# Editing a minibinder against an M23 family metallopeptidase

The target is an M23 family metallopeptidase from Micrococcales.

Target sequence: MRNVWRAVAAFVMAASGAFGGGAAGPGSSTTAPATGFGWPLQPKPAVLRGFEPPPQPWAAGHRGVDLSATVGQPVLAAGAGTVSFSGVIAGRGVLAIQHADGRRTTYEPVTDRDPKGTVESRGDRLGSVEAGTHCGSQPCLHWGLLVGPDEYRDPLKLVEVRRVRLLPLG

Starting binder: MVDFKDFFVGMELVLDYEEGFETFEDYEKAVKSVLKEVGDYVLTEEQIKKIEKYYNENKKKGKWTLSKLSEFVVKVVNN

Backbone model:
């Protein structure tokens, strides 16, 4: 079952916008994303599995992205907000931030977590990457973006660096 | 009393991370884990049967949403 998702993730990652290679700098802070969000890990992590929206609300899919990490690595607030959830579910630490624009970002598995109600600035430490098996033997952080109740979107859109191009058609 | 907002957010975080709730067994495990975390609550067998019936009915009718099922769970627990 899990092997099927690797093929889908590879296709999604190929569509990610870093292919102008030299055009997108590494996750360096020299160019802030237009969204006021940044990566939840430093240095800029590899994306191990991309966003794969499920065909039905209950169905299998990937409702966030999996980012390469090391156990104990600081997990950083992707944007300013307030911790809206911090607890242990199914034996793993989980944290969510409510942002002023109505969206939420999610982080799991995370240990040594800031408590619910903590006010965070972008880049503040939320906790540490927890050991887990979500990505097999490779430690990872599952990072999610919610734009409404049970309404998931690709969090990579928060950190894509894009150039606005005027395309002269004539 | 279990707070709906806390329960619903917990369910979103499970669904966010997991491979979905394709069976009631998967959904039930998530519900139990979240109720323990947000309310230190353990479902009775009668409550589980009510929740299972509601899960199956809404899935069959194409009316399954996480919020609708979560509202029902909290209603069952807080009665």
């Amino acid at each position: 079952m899990r092997n099927v998702w690797r093929a889908v993730a590879a296709f999604v990652m190929a569509a990610s916008g870093a292919f102008g290679g030299g055009a997108a700098g590494p996750g360096s802070s020299t160019t802030a994303p237009a969204t006021g969000f940044g990566w939840p890990l430093q240095p800029k992590p590899a994306v191990l599995r991309g966003f794969e929206p499920p065909p039905q609300p209950w169905a299998a899919g990937h409702r966030g992205v999996d980012l390469s990490a090391t156990v104990g690595q600081p997990v950083l607030a992707a944007g300013a907000g307030t911790v809206s959830f911090s607890g242990v579910i199914a034996g793993r630490g989980v944290l969510a931030i409510q942002h002023a624009d109505g969206r939420r970002t999610t982080y799991e598995p995370v240990t040594d977590r800031d408590p619910k109600g903590t006010v965070e600035s972008r880049g503040d430490r939320l906790g540490s990457v927890e050991a887990g098996t979500h990505c097999g033997s490779q430690p990872c952080l599952h990072w999610g973006l919610l734009v409404g109740p049970d309404e998931y979107r690709d969090p990579l859109k928060l950190v894509e660096v894009r150039r606005v191009r005027l395309l002269p058609l004539g | 009393m279990v707070d709906f907002k806390d329960f619903f957010v917990g369910m979103e975080l499970v669904l966010d991370y997991e491979e979905g709730f394709e069976t009631f067994e998967d959904y039930e495990k998530a519900v139990k884990s979240v109720l323990k975390e947000v309310g230190d609550y353990v479902l009775t067998e009668e409550q589980i049967k009510k929740i299972e019936k509601y899960y199956n009915e809404n899935k069959k009718k194409g009316k399954w949403t996480l919020s609708k099922l979560s509202e029902f769970v909290v209603k069952v627990v807080n009665n």

Every structure here, and every gain, loss or tie in binding, is computed rather than measured.

## Trial 1: L15Y

The L15Y variant shows reduced predicted binding. In the binder's first helix, L15 rests against the target's R63. Tyrosine reaches further, touching target P57, D150 and Y152 and hydrogen bonding to R63 and the P57 backbone, while binder E22 slips off target W58. The added contacts don't explain the decline, and the starting design remains the parent.

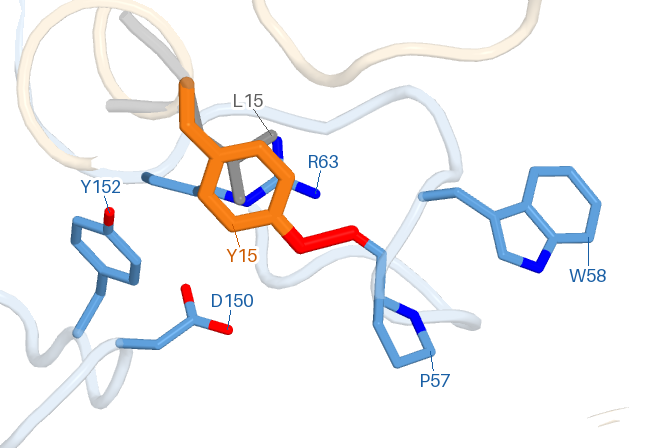
L15Y beside target P57, W58, R63, D150 and Y152, with the old side chain gray, the new one orange and target residues blue. Dashes in these pictures mark polar contacts in a single prediction; the text goes by what most predictions agree on, which may be fewer bonds.

## Trial 2: E12Q

E12Q improves predicted binding. The first-helix glutamate forms a salt bridge with target R104 and lies against L146. Glutamine trades the bridge for a hydrogen bond, keeps L146 and leans on Y152, while binder V14 gains contact with target I89. A neutral amide may be easier to bury here than a charge. E12Q joins the parent.

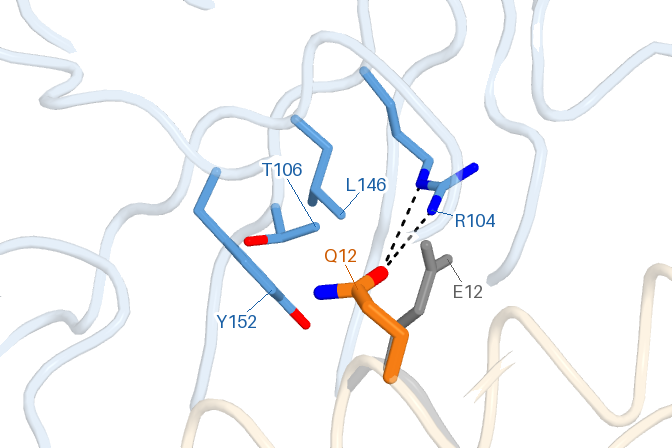
E12Q near target R104, T106, L146 and Y152, with the old binder laid onto the new pose.

## Trial 3: Q12I+W64L

The way I see it, Q12I+W64L is a large predicted loss. Isoleucine still touches target L146 but cannot hydrogen bond to R104. In a binder loop, W64 covers target P57 and W58, whereas the smaller leucine reaches only W58. Either edit could be responsible, and neither is kept.

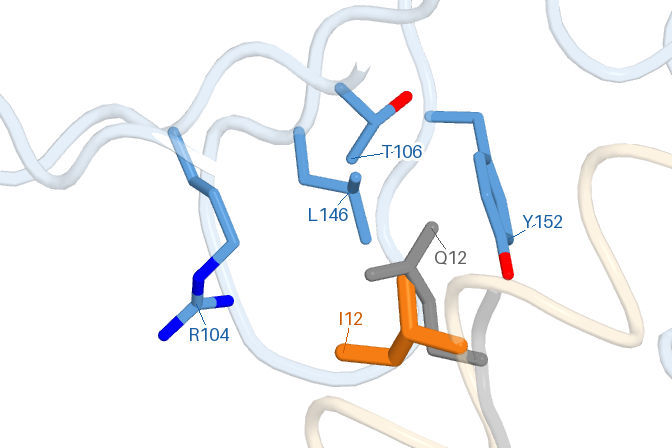
Q12I with target R104, T106, L146 and Y152.

## Trial 4: F8V

The F8V variant binds better in the prediction. The first-helix phenylalanine lies against target P149, while valine has no lasting contact with the target. Nearby, binder L13 picks up target A96, and binder Q12 and L15 make new contacts with target Y152. Removing the ring may let the helix settle more comfortably. F8V is carried forward.

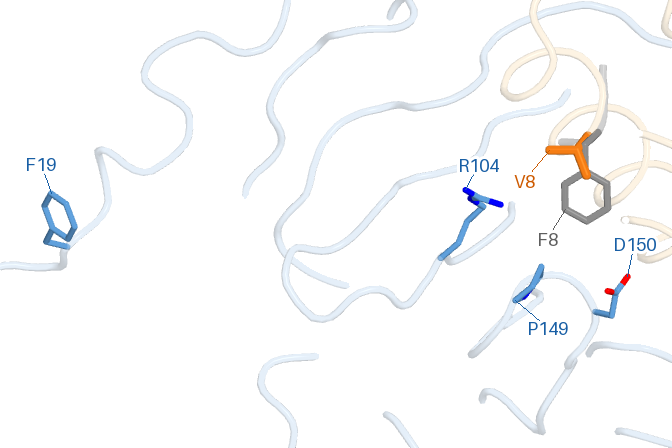
F8V with target F19, R104, P149 and D150.

## Trial 5: W64N+L66K

W64N+L66K sharply weakens modelled binding. Asparagine gives up the tryptophan's hold on target P57 and W58. In the fourth helix, lysine replaces a backbone hydrogen bond to target D150 with a salt bridge and also touches W58. Both pairs that remove W64 fare badly, which suggests its broad ring matters, though neither isolates it. The parent stays.

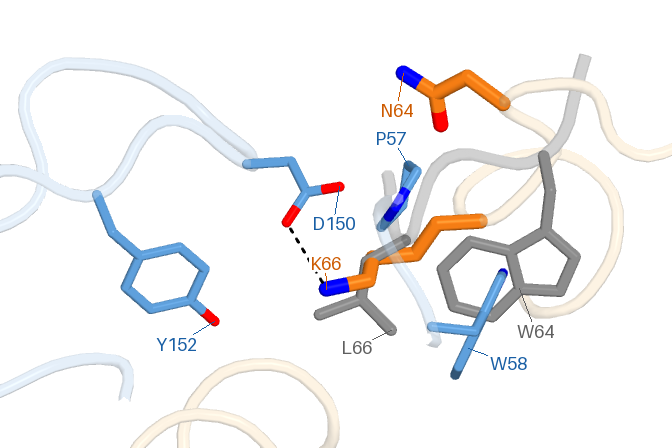
W64N+L66K with target P57, W58, D150 and Y152.

## Trial 6: E19D+S33D

I read E19D+S33D as a non-event for predicted binding. The shorter aspartate at binder loop position 19 loses the salt bridge to target R49 and sits against A60. In the second helix, D33 touches target A90 just as serine does. The R49 bridge looks dispensable, unless one edit offsets the other. Neither is adopted.

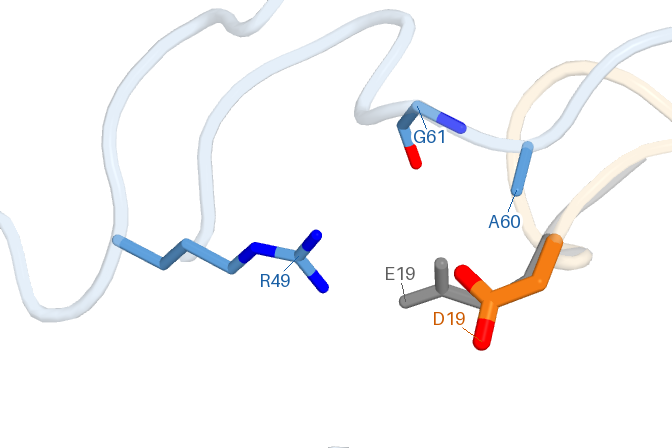
E19D with target R49, A60 and G61.

## Trial 7: V9K

The V9K variant shows greatly reduced predicted binding. Valine, in the first helix, nestles against target F85 and R104, but lysine keeps only F85. A positive charge probably sits poorly between an aromatic ring and an arginine. The parent keeps valine.

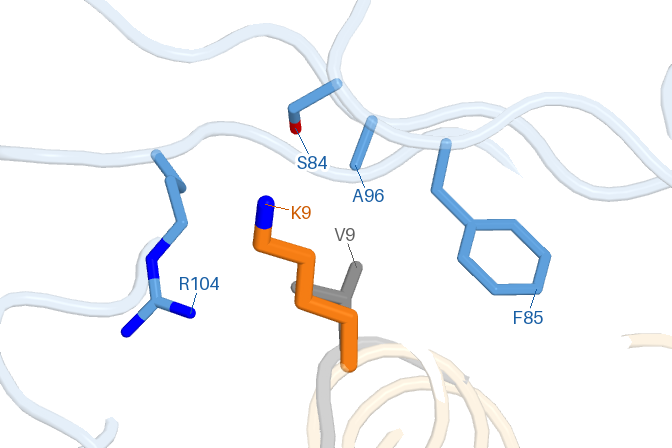
V9K with target S84, F85, A96 and R104.

## Trial 8: L15G

L15G weakens computed binding. The parent's leucine contacts target R63 and Y152, whereas glycine only grazes R63 and may also loosen the helix. Binder D16 loses a hydrogen bond to target H142 too. With tyrosine also falling short, this spot seems to suit a medium-sized nonpolar side chain, and leucine stays.

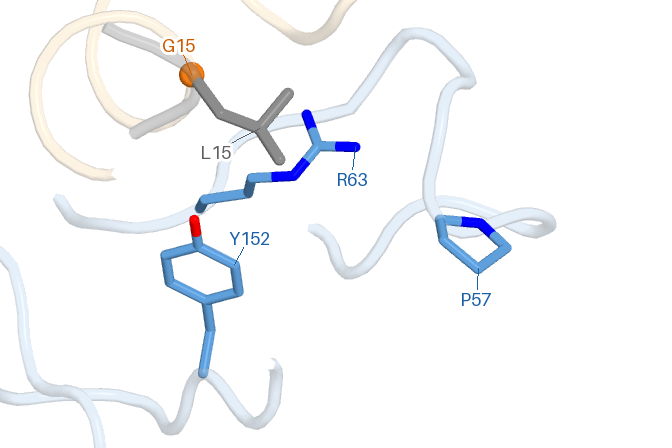
L15G with target P57, R63 and Y152.

## Trial 9: E19L+V34L

To my eye, E19L+V34L is a heavy loss for predicted binding. L19 exchanges the salt bridge with target R49 for backbone hydrogen bonds to A60 and G61. In the second helix, L34 adds target F85 to valine's contact with I89, while binder E37 loses I89. Trial 6 loses the same bridge without harm, so crowding at 34 or a poorly placed leucine at 19 seems a likelier cause. Both edits are dropped.

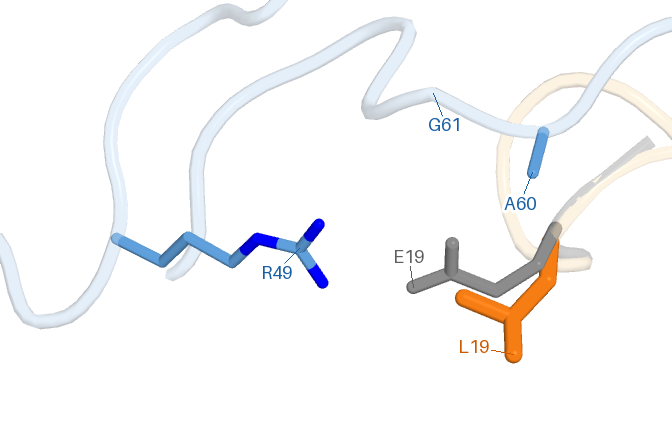
E19L with target R49, A60 and G61.

## Trial 10: L13R

The L13R variant is predicted to bind far less well. From the first helix, leucine fills a largely nonpolar patch formed by target F85, V94, A96, T106 and E108. Arginine gains a salt bridge to E108 and a hydrogen bond to T106 but leaves F85 and A96, and binder Q12 comes away from target L146. The polar bonds apparently cannot repay the loss of a snug fit. Leucine is retained.

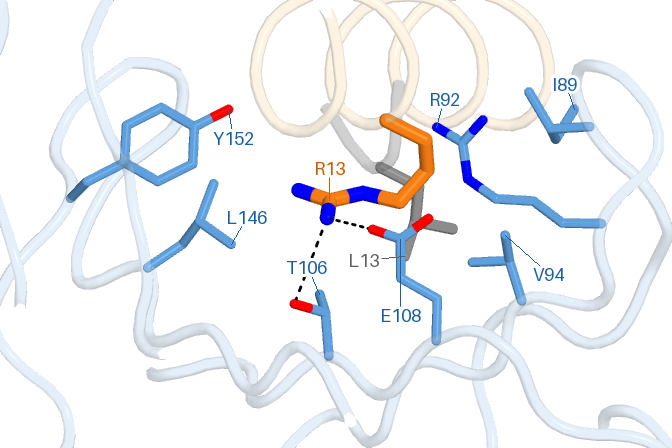
L13R with target I89, R92, V94, T106, E108, L146 and Y152.

## Trial 11: E22R

E22R lowers predicted binding. This binder loop glutamate lies along target W58 and A59 and hydrogen bonds to the A60 backbone. Arginine hardly reaches W58 or A60, plausibly because its side chain cannot accept a hydrogen bond from a backbone NH as a carboxylate can. The parent is unchanged.

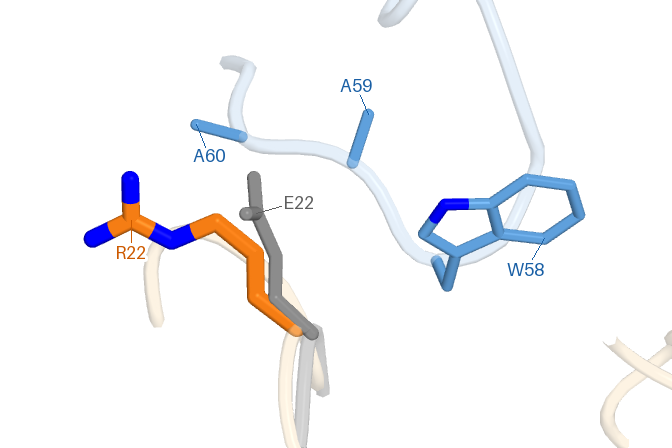
E22R with target W58, A59 and A60.

## Trial 12: Q12E+D16N

As I see it, Q12E+D16N is a major predicted setback. E12 restores the salt bridge to target R104. One helical turn along, N16 keeps aspartate's hydrogen bonds to target T106 and H142 and removes a negative charge near E108. Both changes look helpful, so the contacts don't explain the drop. Undoing trial 2 may contribute, but asparagine's share is unknown. Neither edit is kept.

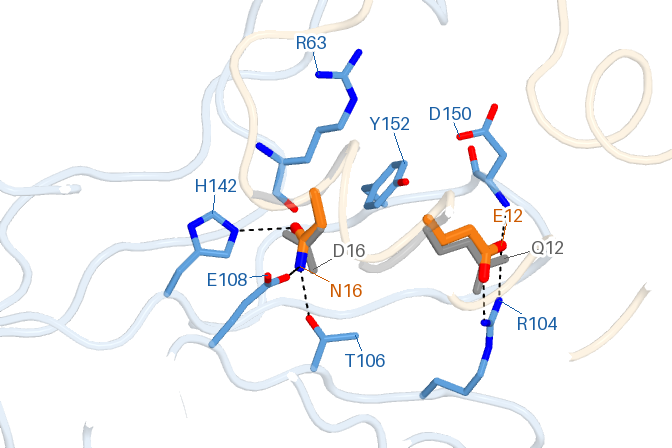
Q12E+D16N with target R63, R104, T106, E108, H142, D150 and Y152.

## Trial 13: F21M

The F21M variant shows essentially unchanged predicted binding. This binder loop residue meets target W58 through a hydrogen bond between the two backbones, which methionine preserves. That probably explains the tolerance, and the parent keeps phenylalanine.

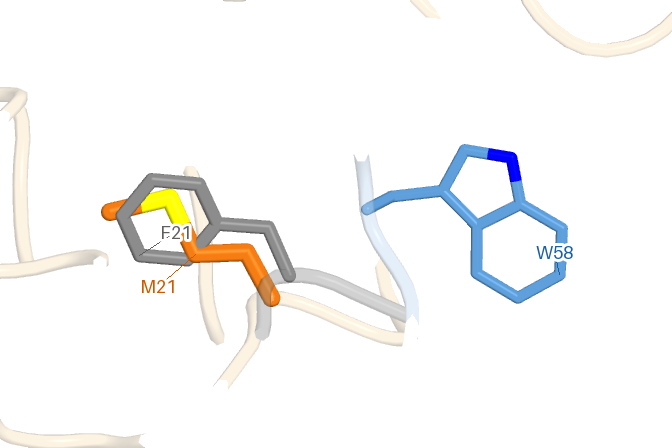
F21M with target W58.

## Trial 14: V9I+D16S

V9I+D16S strengthens modelled binding. Isoleucine keeps valine's contacts with target F85 and R104 while offering a little more nonpolar surface. Serine removes the charge beside target E108, holds on to H142 and Y152, and swaps a hydrogen bond with T106 for one with the R63 backbone. Better filling, less repulsion or both could account for the gain. Both edits enter the parent.

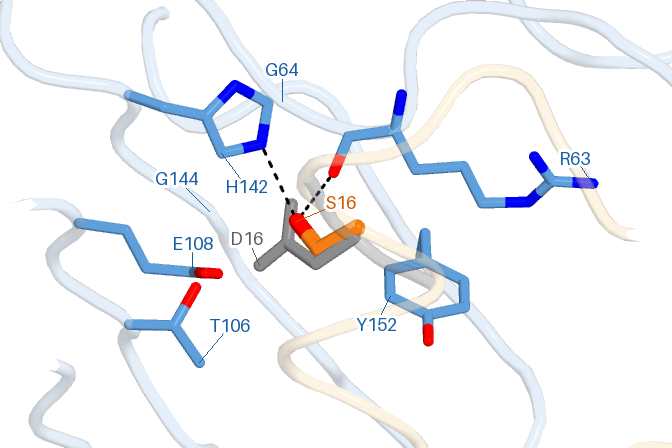
D16S with target R63, G64, T106, E108, H142, G144 and Y152.

## Trial 15: L13Y

I take L13Y to be a large loss for predicted binding. Tyrosine keeps target F85, V94 and T106, trades E108 for A96 and hydrogen bonds to R104. Meanwhile, binder I9 loses target R104, binder S16 loses the R63 backbone, and binder D6 loses its salt bridge to target K116. Like arginine, tyrosine may be too large here to leave its neighbors in place. The parent stands.

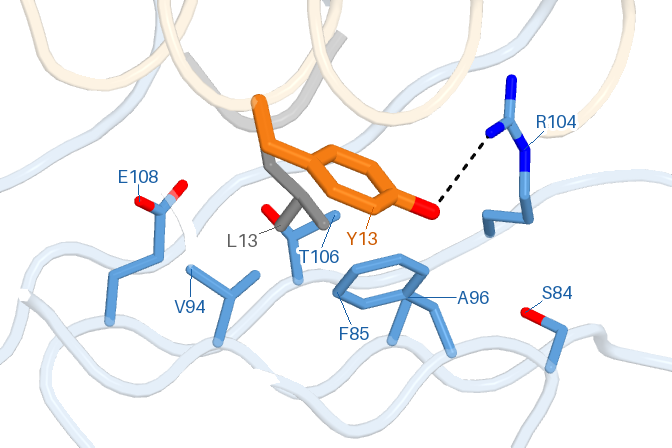
L13Y with target S84, F85, V94, A96, R104, T106 and E108.

## The final design

The best design comes from trial 14 and carries F8V+V9I+E12Q+D16S. It is predicted to bind far better than the start, with a confidently modelled interface.

Final binder: MVDFKDFVIGMQLVLSYEEGFETFEDYEKAVKSVLKEVGDYVLTEEQIKKIEKYYNENKKKGKWTLSKLSEFVVKVVNN

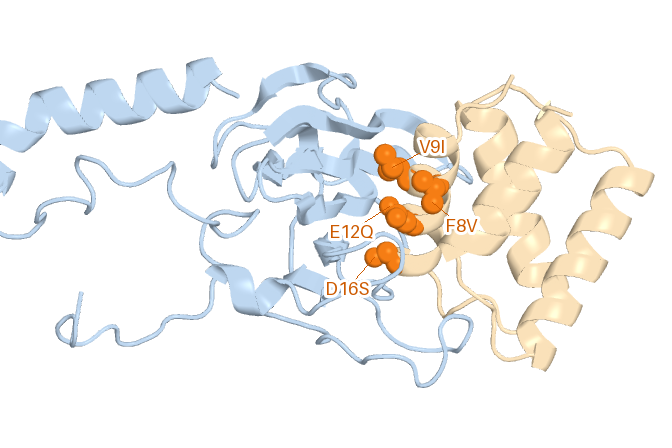
The final complex, with the target pale blue, the binder pale orange and side chains that differ from the start as orange spheres.

## What this target wants

The binder's first helix carries much of the interface. The predictions favor a branched nonpolar residue at 9 against target F85 and R104, leucine at 13 over target V94 and T106, and leucine at 15 against target R63 and Y152. They prefer valine to phenylalanine at 8, and glutamine to glutamate at 12, facing target R104. A small, neutral serine at 16 appears to suit target H142 and E108, though its gain is shared with V9I.

In the binder's loops, the predictions favor keeping E22 against the target's A60 backbone and, less certainly, W64 over target P57 and W58. Position 21 tolerates methionine, and 19 and 33 tolerate aspartate as a pair. Binder Y17, against target R92, H134 and H142, and binder E37 and V38, along the target's F85 to I89 strand, also make contact but are untested.

The predictions argue against lysine at 9, arginine or tyrosine at 13, glycine or tyrosine at 15, and arginine at 22. They also discourage chasing salt bridges at the expense of fit, since every variant whose edited residue gains one is predicted to bind much worse.